# A helical minibinder on the N-terminal surface of PrtN

The binder covered a largely nonpolar surface of the pyocin activator protein PrtN, made up of the N-terminal tail, the helix after it and the following loop, with a few residues from later in the chain at one edge. The binder itself was a 74-residue miniprotein that laid two helices against this patch.

Target sequence: MKIDTATALLIKYQTPTPLLTEVAQQYFPHIAERELKGRAARQDLPFPVFKIDKSKKAPYYVHLSALAAWIDKQQKAAENDFSAFS

Starting binder: NPGLTPAERAEIEAFIRELKEIIAMTERLLARAKRRYAESGDRGLKRTLAEHIAFYQGFLRSLRAQLADAQAML

The two are predicted to dock like this:
Amino acid sequence: MKIDTATALLIKYQTPTPLLTEVAQQYFPHIAERELKGRAARQDLPFPVFKIDKSKKAPYYVHLSALAAWIDKQQKAAENDFSAFS
Amino acid sequence: NPGLTPAERAEIEAFIRELKEIIAMTERLLARAKRRYAESGDRGLKRTLAEHIAFYQGFLRSLRAQLADAQAML
Repeated sequence: MKIDTATALLIKYQTPTPLLTEVAQQYFPHIAERELKGRAARQDLPFPVFKIDKSKKAPYYVHLSALAAWIDKQQKAAENDFSAFS
Repeated sequence: NPGLTPAERAEIEAFIRELKEIIAMTERLLARAKRRYAESGDRGLKRTLAEHIAFYQGFLRSLRAQLADAQAML
């Protein structure tokens, strides 16, 4: 039996809304924090991000459900690519 | 369940232990979110915590259903 992606993410992050900076350490280590904040402000990441407080200095967060959906979509696309080249 | 091999039974029992651990963790997170909700005077934080509480409650329903299904396999 298989633990789904959202469950694994909750075990890892211990919150339904992890900080974007923590998520990016895992998935976008090549993007500097300044550029990451710029992408977040433009909604230019592969999942929606949001602020709890609207102040300019407030951090961005990600809903685990959106992150899980993006991860699952990447896995499905990789499976399709793998099958096409096998 | 007399149709299970020892290996199959062990696998199901391991999954049950894992589910119980995840349920216990989620129950602690829910309790903390409820305490923080009660303590907060900030409308934005309360809204986020209410979303967390709803998320944990739905997640617990799913986990408890999976636990019951796994227990029924034994």

All structures and outcomes here were computed, and none was measured in an experiment. Each round made one or more replacements in the incumbent, the best design up to that point, and compared the variant with it. Target residues are marked as such, and all others belong to the binder.

## The first helix and the target's N-terminal region

Round 1 tried E18→L/L29→Y/Y37→K on the first helix. E18 had rested against target I3 and L29 against target L10 and Q14, while Y37 had no stable partner on the target. Predicted binding worsened sharply. The variant could not be placed reliably on the target, so there were no new contacts to inspect and no way to separate the replacements.

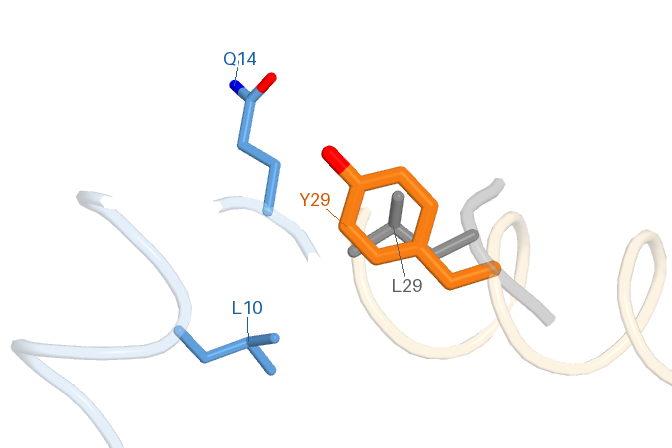
L29→Y is shown near target L10 and Q14, with the old side chain gray, the new one orange and target residues blue, as in all the close-ups. Each close-up shows one of several predicted models, with close polar atoms joined by dashes; a bond that most other predictions lack is treated as absent in the text.

Round 2 made F15→N, replacing a ring that lay against target M1. Built into the incumbent, it left modelled binding about the same, and it was not kept. N15 still touched target M1 and hydrogen-bonded to its backbone. L19 also met that methionine, while E18 left target I3. A polar bond may have compensated for the smaller nonpolar surface.

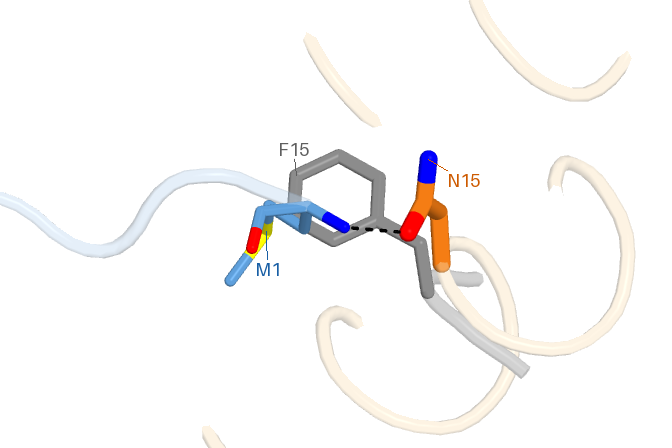
F15→N is shown beside target M1.

## The second helix, from target P16 to D4

Round 3 combined E11→Q/H52→A/Y56→V. E11 had only grazed target M1. H52 had packed against target P16 and T17 and hydrogen-bonded to the threonine, and Y56 had covered target L10 and P16. The set was predicted to be highly detrimental, and no dependable bound arrangement emerged. Shrinking both rings plausibly uncovered target P16, although this round could not assign the loss to either.

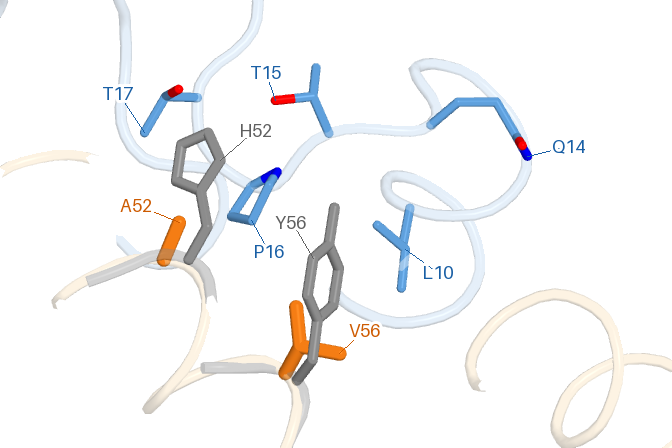
Y56→V and H52→A are laid onto the earlier design's pose, near target L10, P16 and T17.

Round 4 tested F59→R, where the phenylalanine had contacted target T7 and L10. Predicted binding improved greatly, and the variant became the incumbent. R59 formed a salt bridge with target D4 and a hydrogen bond to target T7. Elsewhere, F55 gained contact with target L10 and I12 with target M1, while E18 lost target I3. The likely explanation was that arginine's long, positively charged side chain could pair with an aspartate to which a phenyl ring offered little.

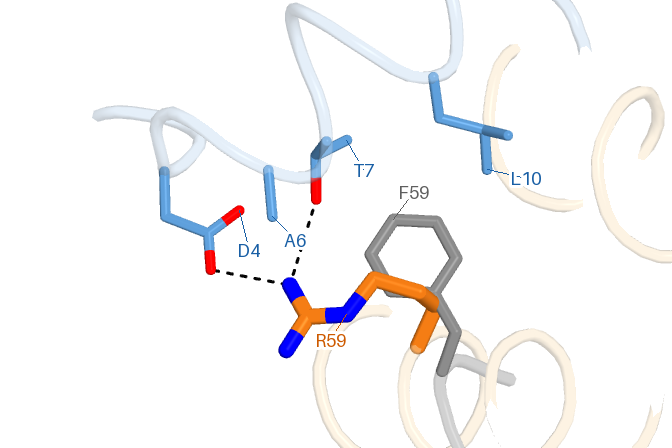
F59→R is shown with target D4, A6, T7 and L10.

Round 5 introduced L29→F/L45→N/F55→Y. L29 had touched target L10 and Q14, L45 had brushed target I52, and F55 had sat against target L10, P16 and L64. Together they greatly loosened modelled binding, leaving the binder's placement uncertain. A tyrosine hydroxyl might have suited those nonpolar neighbours poorly, but the ring at 29 or the polar group at 45 could also have been responsible.

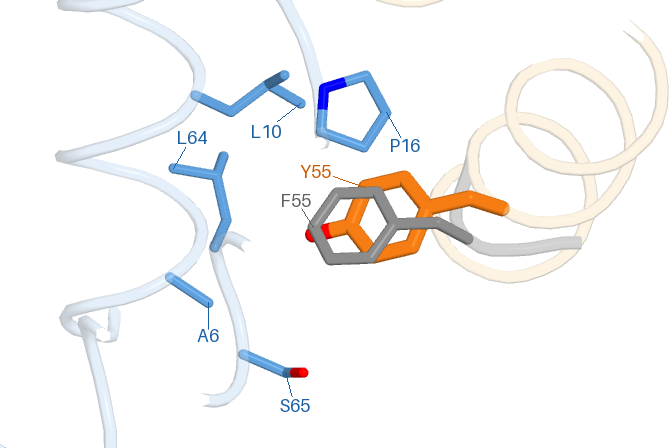
F55→Y is shown among target A6, L10, P16, L64 and S65.

## The rim around target Q14

Round 6 brought together E18→L/L29→K/A72→R. In the incumbent, E18 scarcely reached target I3, L29 lay against target L10 and Q14, and A72 made no consistent target contact. The combination was predicted to be beneficial and became the new incumbent, with R59 retained.

L18 packed against target I3, and K29 lay along target Q14, hydrogen-bonding to both its side chain and its backbone. R72 found no steady partner. On the second helix, E51 now touched and hydrogen-bonded to target H63, and F55 reached target A6. Leucine facing isoleucine and lysine facing glutamine were both sensible matches, but neither was tested alone. E18→L had also been present in round 1, so it did not guarantee a gain.

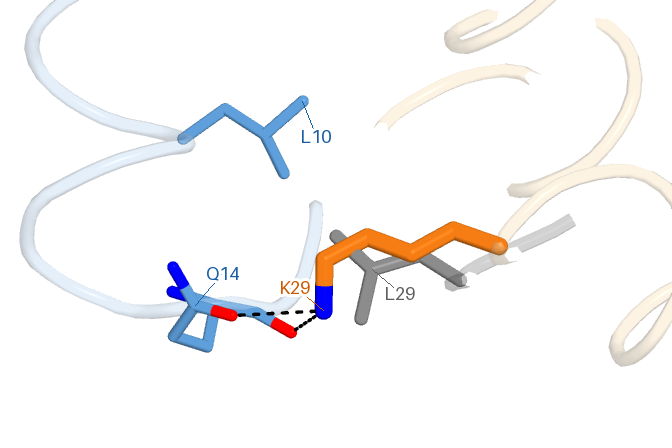
L29→K is shown beside target L10 and Q14.

Round 7 reversed a charge with E27→K, at a position with no lasting target contact. Predicted binding held, and the incumbent stayed. K27 did not engage the target either, which probably explained why the sign of the charge mattered so little.

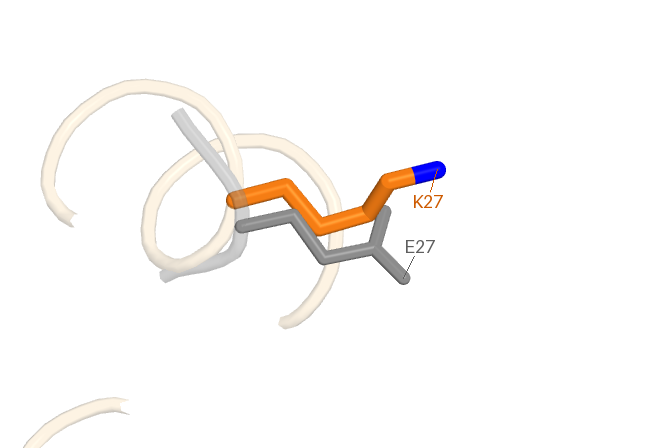
E27→K is shown with no target residue close enough to draw.

## Around target L10 and P16

Round 8 tried M25→L/F55→W/Q66→Y. M25 had packed against target L10, F55 had nestled among target A6, L10, P16 and L64, and Q66 had hydrogen-bonded to the backbone of target K2. In the model, these replacements weakened binding severely.

L25 and Y66 merely skimmed target Q14 and D4, respectively. W55 kept target L10 and P16 and hydrogen-bonded to target S65, but lost target A6 and L64. E51 also parted from target H63, and E11 from target M1. The new hydrogen bond apparently could not offset these scattered losses.

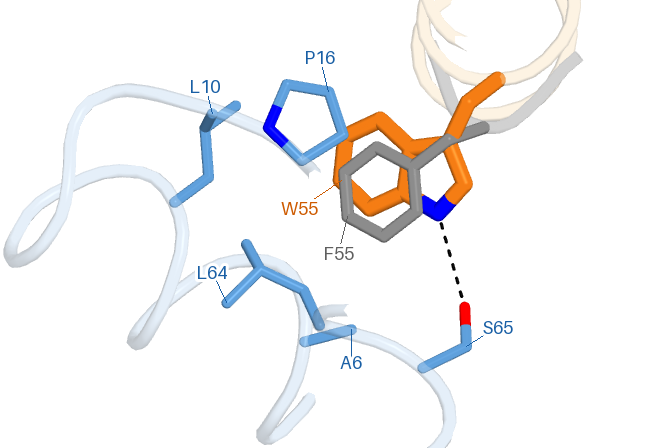
F55→W is shown with target A6, L10, P16, L64 and S65.

Round 9 made K29→N/T48→V/R59→M. K29 had hydrogen-bonded to target Q14, T48 had touched target I52, and R59 had paired with target D4 while resting on target A6. The set was predicted to be detrimental. N29 had no steady target contact, V48 still met target I52, and M59 packed against target A6, T7 and L10 without a salt bridge. The bond from Q66 to target K2 also disappeared. Losing polar interactions was a likely cause, though the share of each replacement remained unknown.

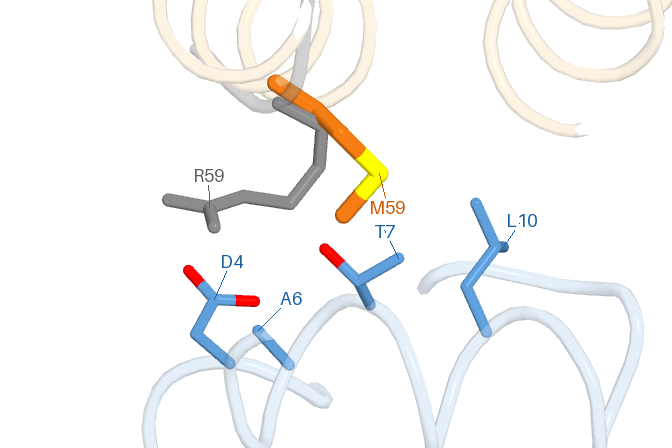
R59→M is shown near target D4, A6, T7 and L10.

Round 10 combined L19→F/M25→E/L45→I. L19 and L45 had made only glancing contact with target I3 and I52, respectively, whereas M25 had leaned on target L10. Predicted binding fell steeply. F19 packed against target I3, but F15 lost target K2 and I3, and E11 lost target M1. I45 remained marginal, and E25 left target L10 and only brushed target Q14. A carboxylate would be a poor partner for a leucine, but the bulkier F19 might also have disturbed the fit.

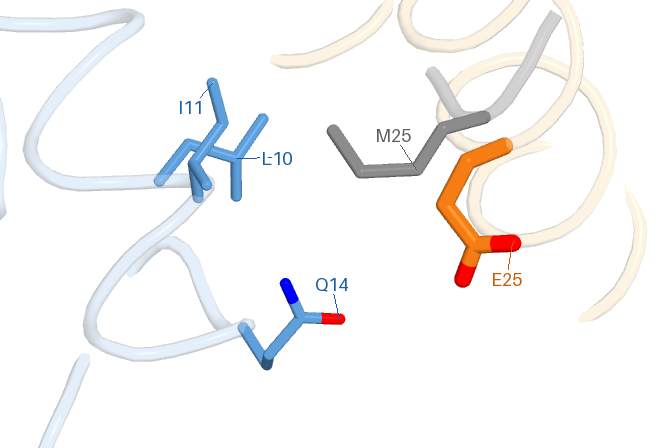
M25→E is shown near target L10, I11 and Q14.

Round 11 tested H52→L alone, replacing the histidine that lay against target P16 and T17 and hydrogen-bonded to the latter. Introduced into the incumbent, it drastically loosened predicted binding, and no reliable complex was obtained. Leucine offered similar bulk but neither a flat ring nor a hydrogen-bonding side chain, so one or both probably mattered. The result also suggested that losing H52 could have been enough to explain round 3.

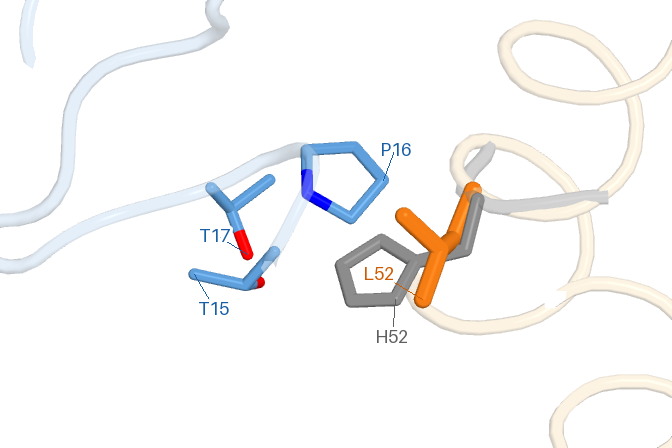
H52→L is laid onto the earlier design's pose beside target T15, P16 and T17.

Round 12 made T26→I, where the threonine had been just within reach of target L10. It was predicted to be neutral and was not carried forward. I26 packed against target L10 and L63 met target T7, while E11 lost target M1. With M25, F55 and Y56 already around that leucine, further cover may have added little.

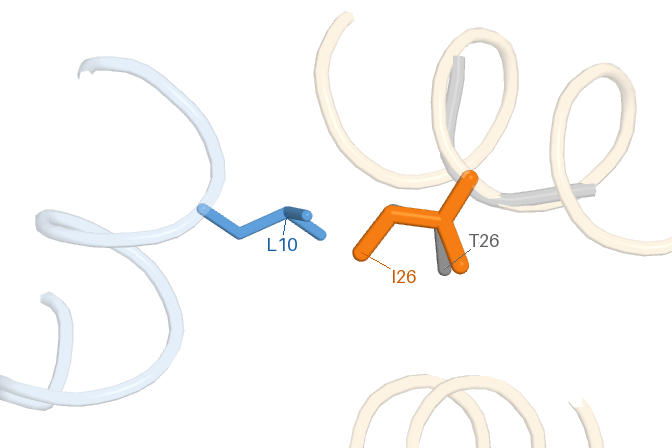
T26→I is shown beside target L10.

## The margins of the interface

Round 13 tried R32→E on the first helix, where the arginine had no stable contact with the target. Computed binding was essentially unchanged, and the incumbent remained. E32 was likewise unengaged, presumably leaving the reversed charge too far from the target to matter.

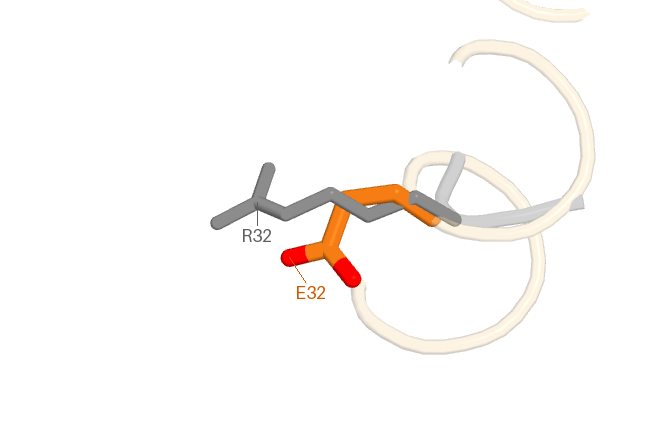
R32→E is shown without any target residue near enough to draw.

Round 14 placed A54→E on the second helix, at another position lacking a regular target partner. The replacement preserved predicted binding and was not adopted. E54 made no steady target contact. F15 and L18 both lost touch with target I3, a distant shift that the local contacts did not explain.

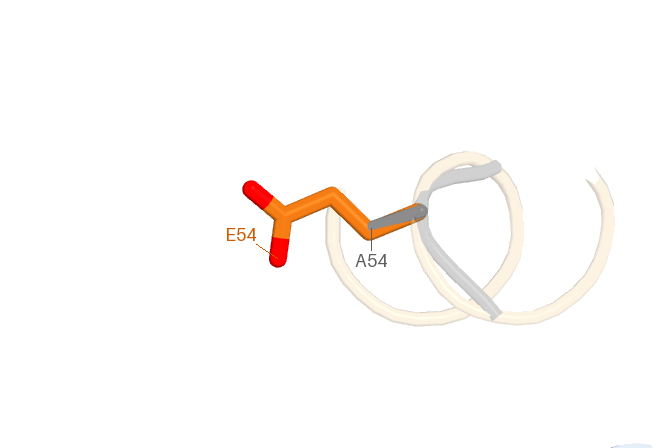
A54→E is shown with no target residue in drawing range.

Round 15 made E13→R, replacing a glutamate that had not consistently touched the target. It was predicted to be neutral, so the incumbent stood. R13 also stayed clear of the target, and E11 lost target M1. That contact had vanished with little effect in round 12 as well, suggesting that it contributed little.

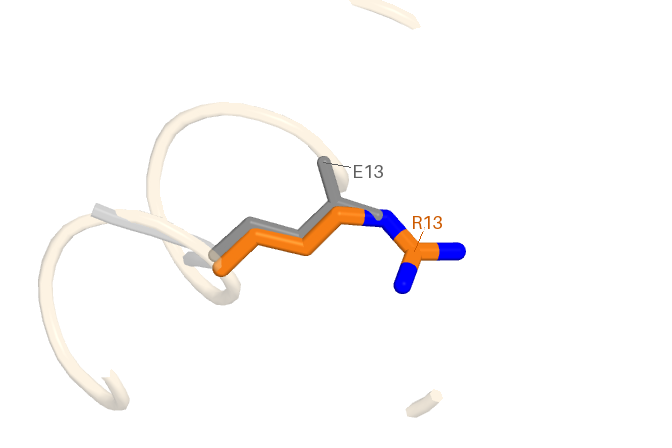
E13→R is shown with no target residue nearby to draw.

## The face around target T7

Round 16 tested I22→F, where the isoleucine had fitted against target I3, T7 and I11. Predicted binding worsened. F22 kept both target isoleucines but lost target T7, and L18 slipped off target I3. The site seemed to select for shape as well as hydrophobicity, with a broad ring fitting less well than a branched aliphatic side chain.

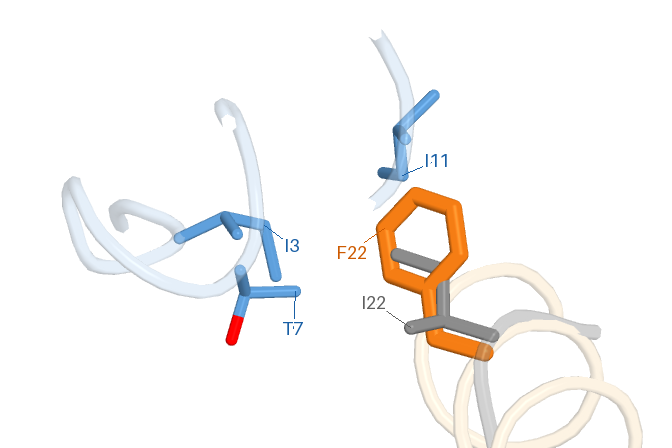
I22→F is shown among target I3, T7 and I11.

Round 17 combined E11→Q/I22→V/F55→M. E11 had touched target M1, I22 had met target I3, T7 and I11, and F55 had contacted target A6, L10, P16 and L64. These replacements greatly weakened modelled binding, and the binder had no trustworthy position on the target. Shortening residue 22 while removing the ring at 55 might have left gaps under both helices, but no single replacement could be blamed.

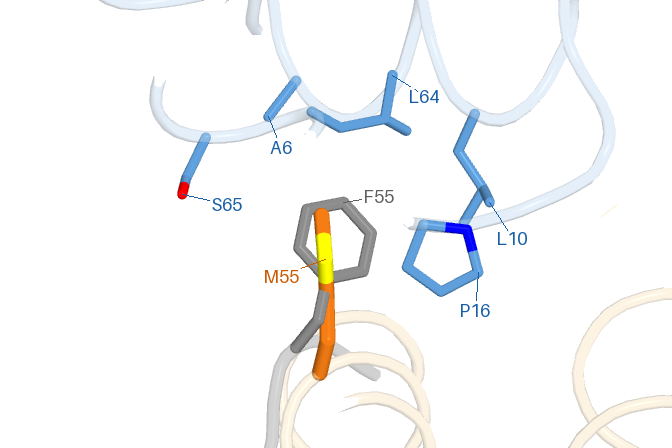
F55→M is shown with target A6, L10, P16, L64 and S65.

Round 18 made R59→Y, replacing the arginine that formed a salt bridge with target D4 and touched target A6. It was predicted to be strongly detrimental. Y59 packed against target T7 and L10 and hydrogen-bonded to the threonine's side chain and backbone, but did not engage target D4. M73 gained target M1, while E11 lost it and F15 lost target K2 and I3. Phenylalanine, methionine and tyrosine had all packed at position 59, and each belonged to a design predicted to bind less well than its arginine counterpart. The charge pair was the most likely reason.

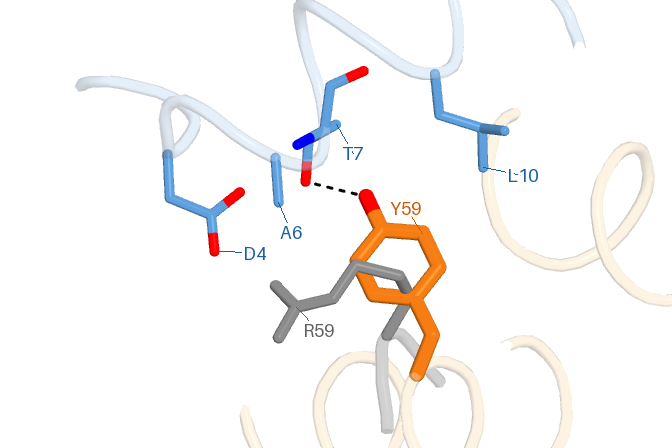
R59→Y is shown with target D4, A6, T7 and L10.

## What the PrtN surface asked of a binder

The best design overall was the incumbent from round 6, carrying E18→L/L29→K/F59→R/A72→R. It was predicted to bind far better than the starting design, with a confidently modelled interface.

Final binder: NPGLTPAERAEIEAFIRLLKEIIAMTERKLARAKRRYAESGDRGLKRTLAEHIAFYQGRLRSLRAQLADAQRML

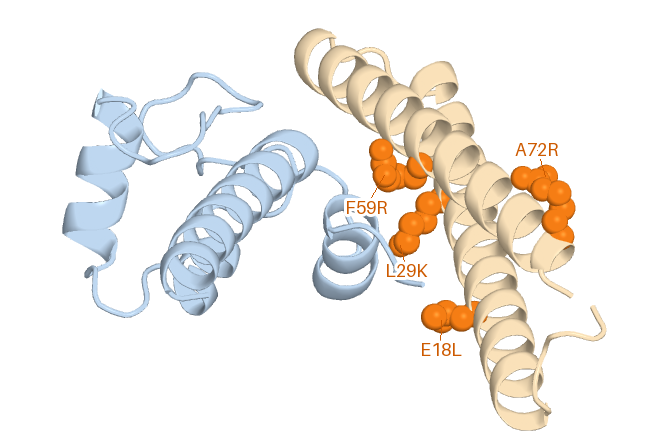
The whole final complex is shown with the target pale blue, the binder pale orange and the side chains that differ from the start as orange spheres.

The predictions favored a closely fitted nonpolar centre bordered by specific polar partners. The clearest evidence came from single replacements, which supported arginine at 59 opposite target D4, histidine at 52 against target P16 and T17, and isoleucine at 22 among target I3, T7 and I11.

Less directly, combined replacements favored keeping M25, F55 and Y56 around target L10, with the rings also covering target P16. They also supported a long hydrogen-bond donor at 29 for target Q14, alongside leucine at 18 for target I3. E51 and Q66 added hydrogen bonds to target H63 and the backbone of target K2, although neither was tested alone.

The predictions argued against an uncharged residue at 59, an aliphatic one at 52 and an aromatic ring at 22. With less certainty, they discouraged rings at 29 and departures from M25 or F55. Positions 15 and 26 tolerated the alternatives tried, and charge changes at 13, 27, 32 and 54, away from the target, made little predicted difference.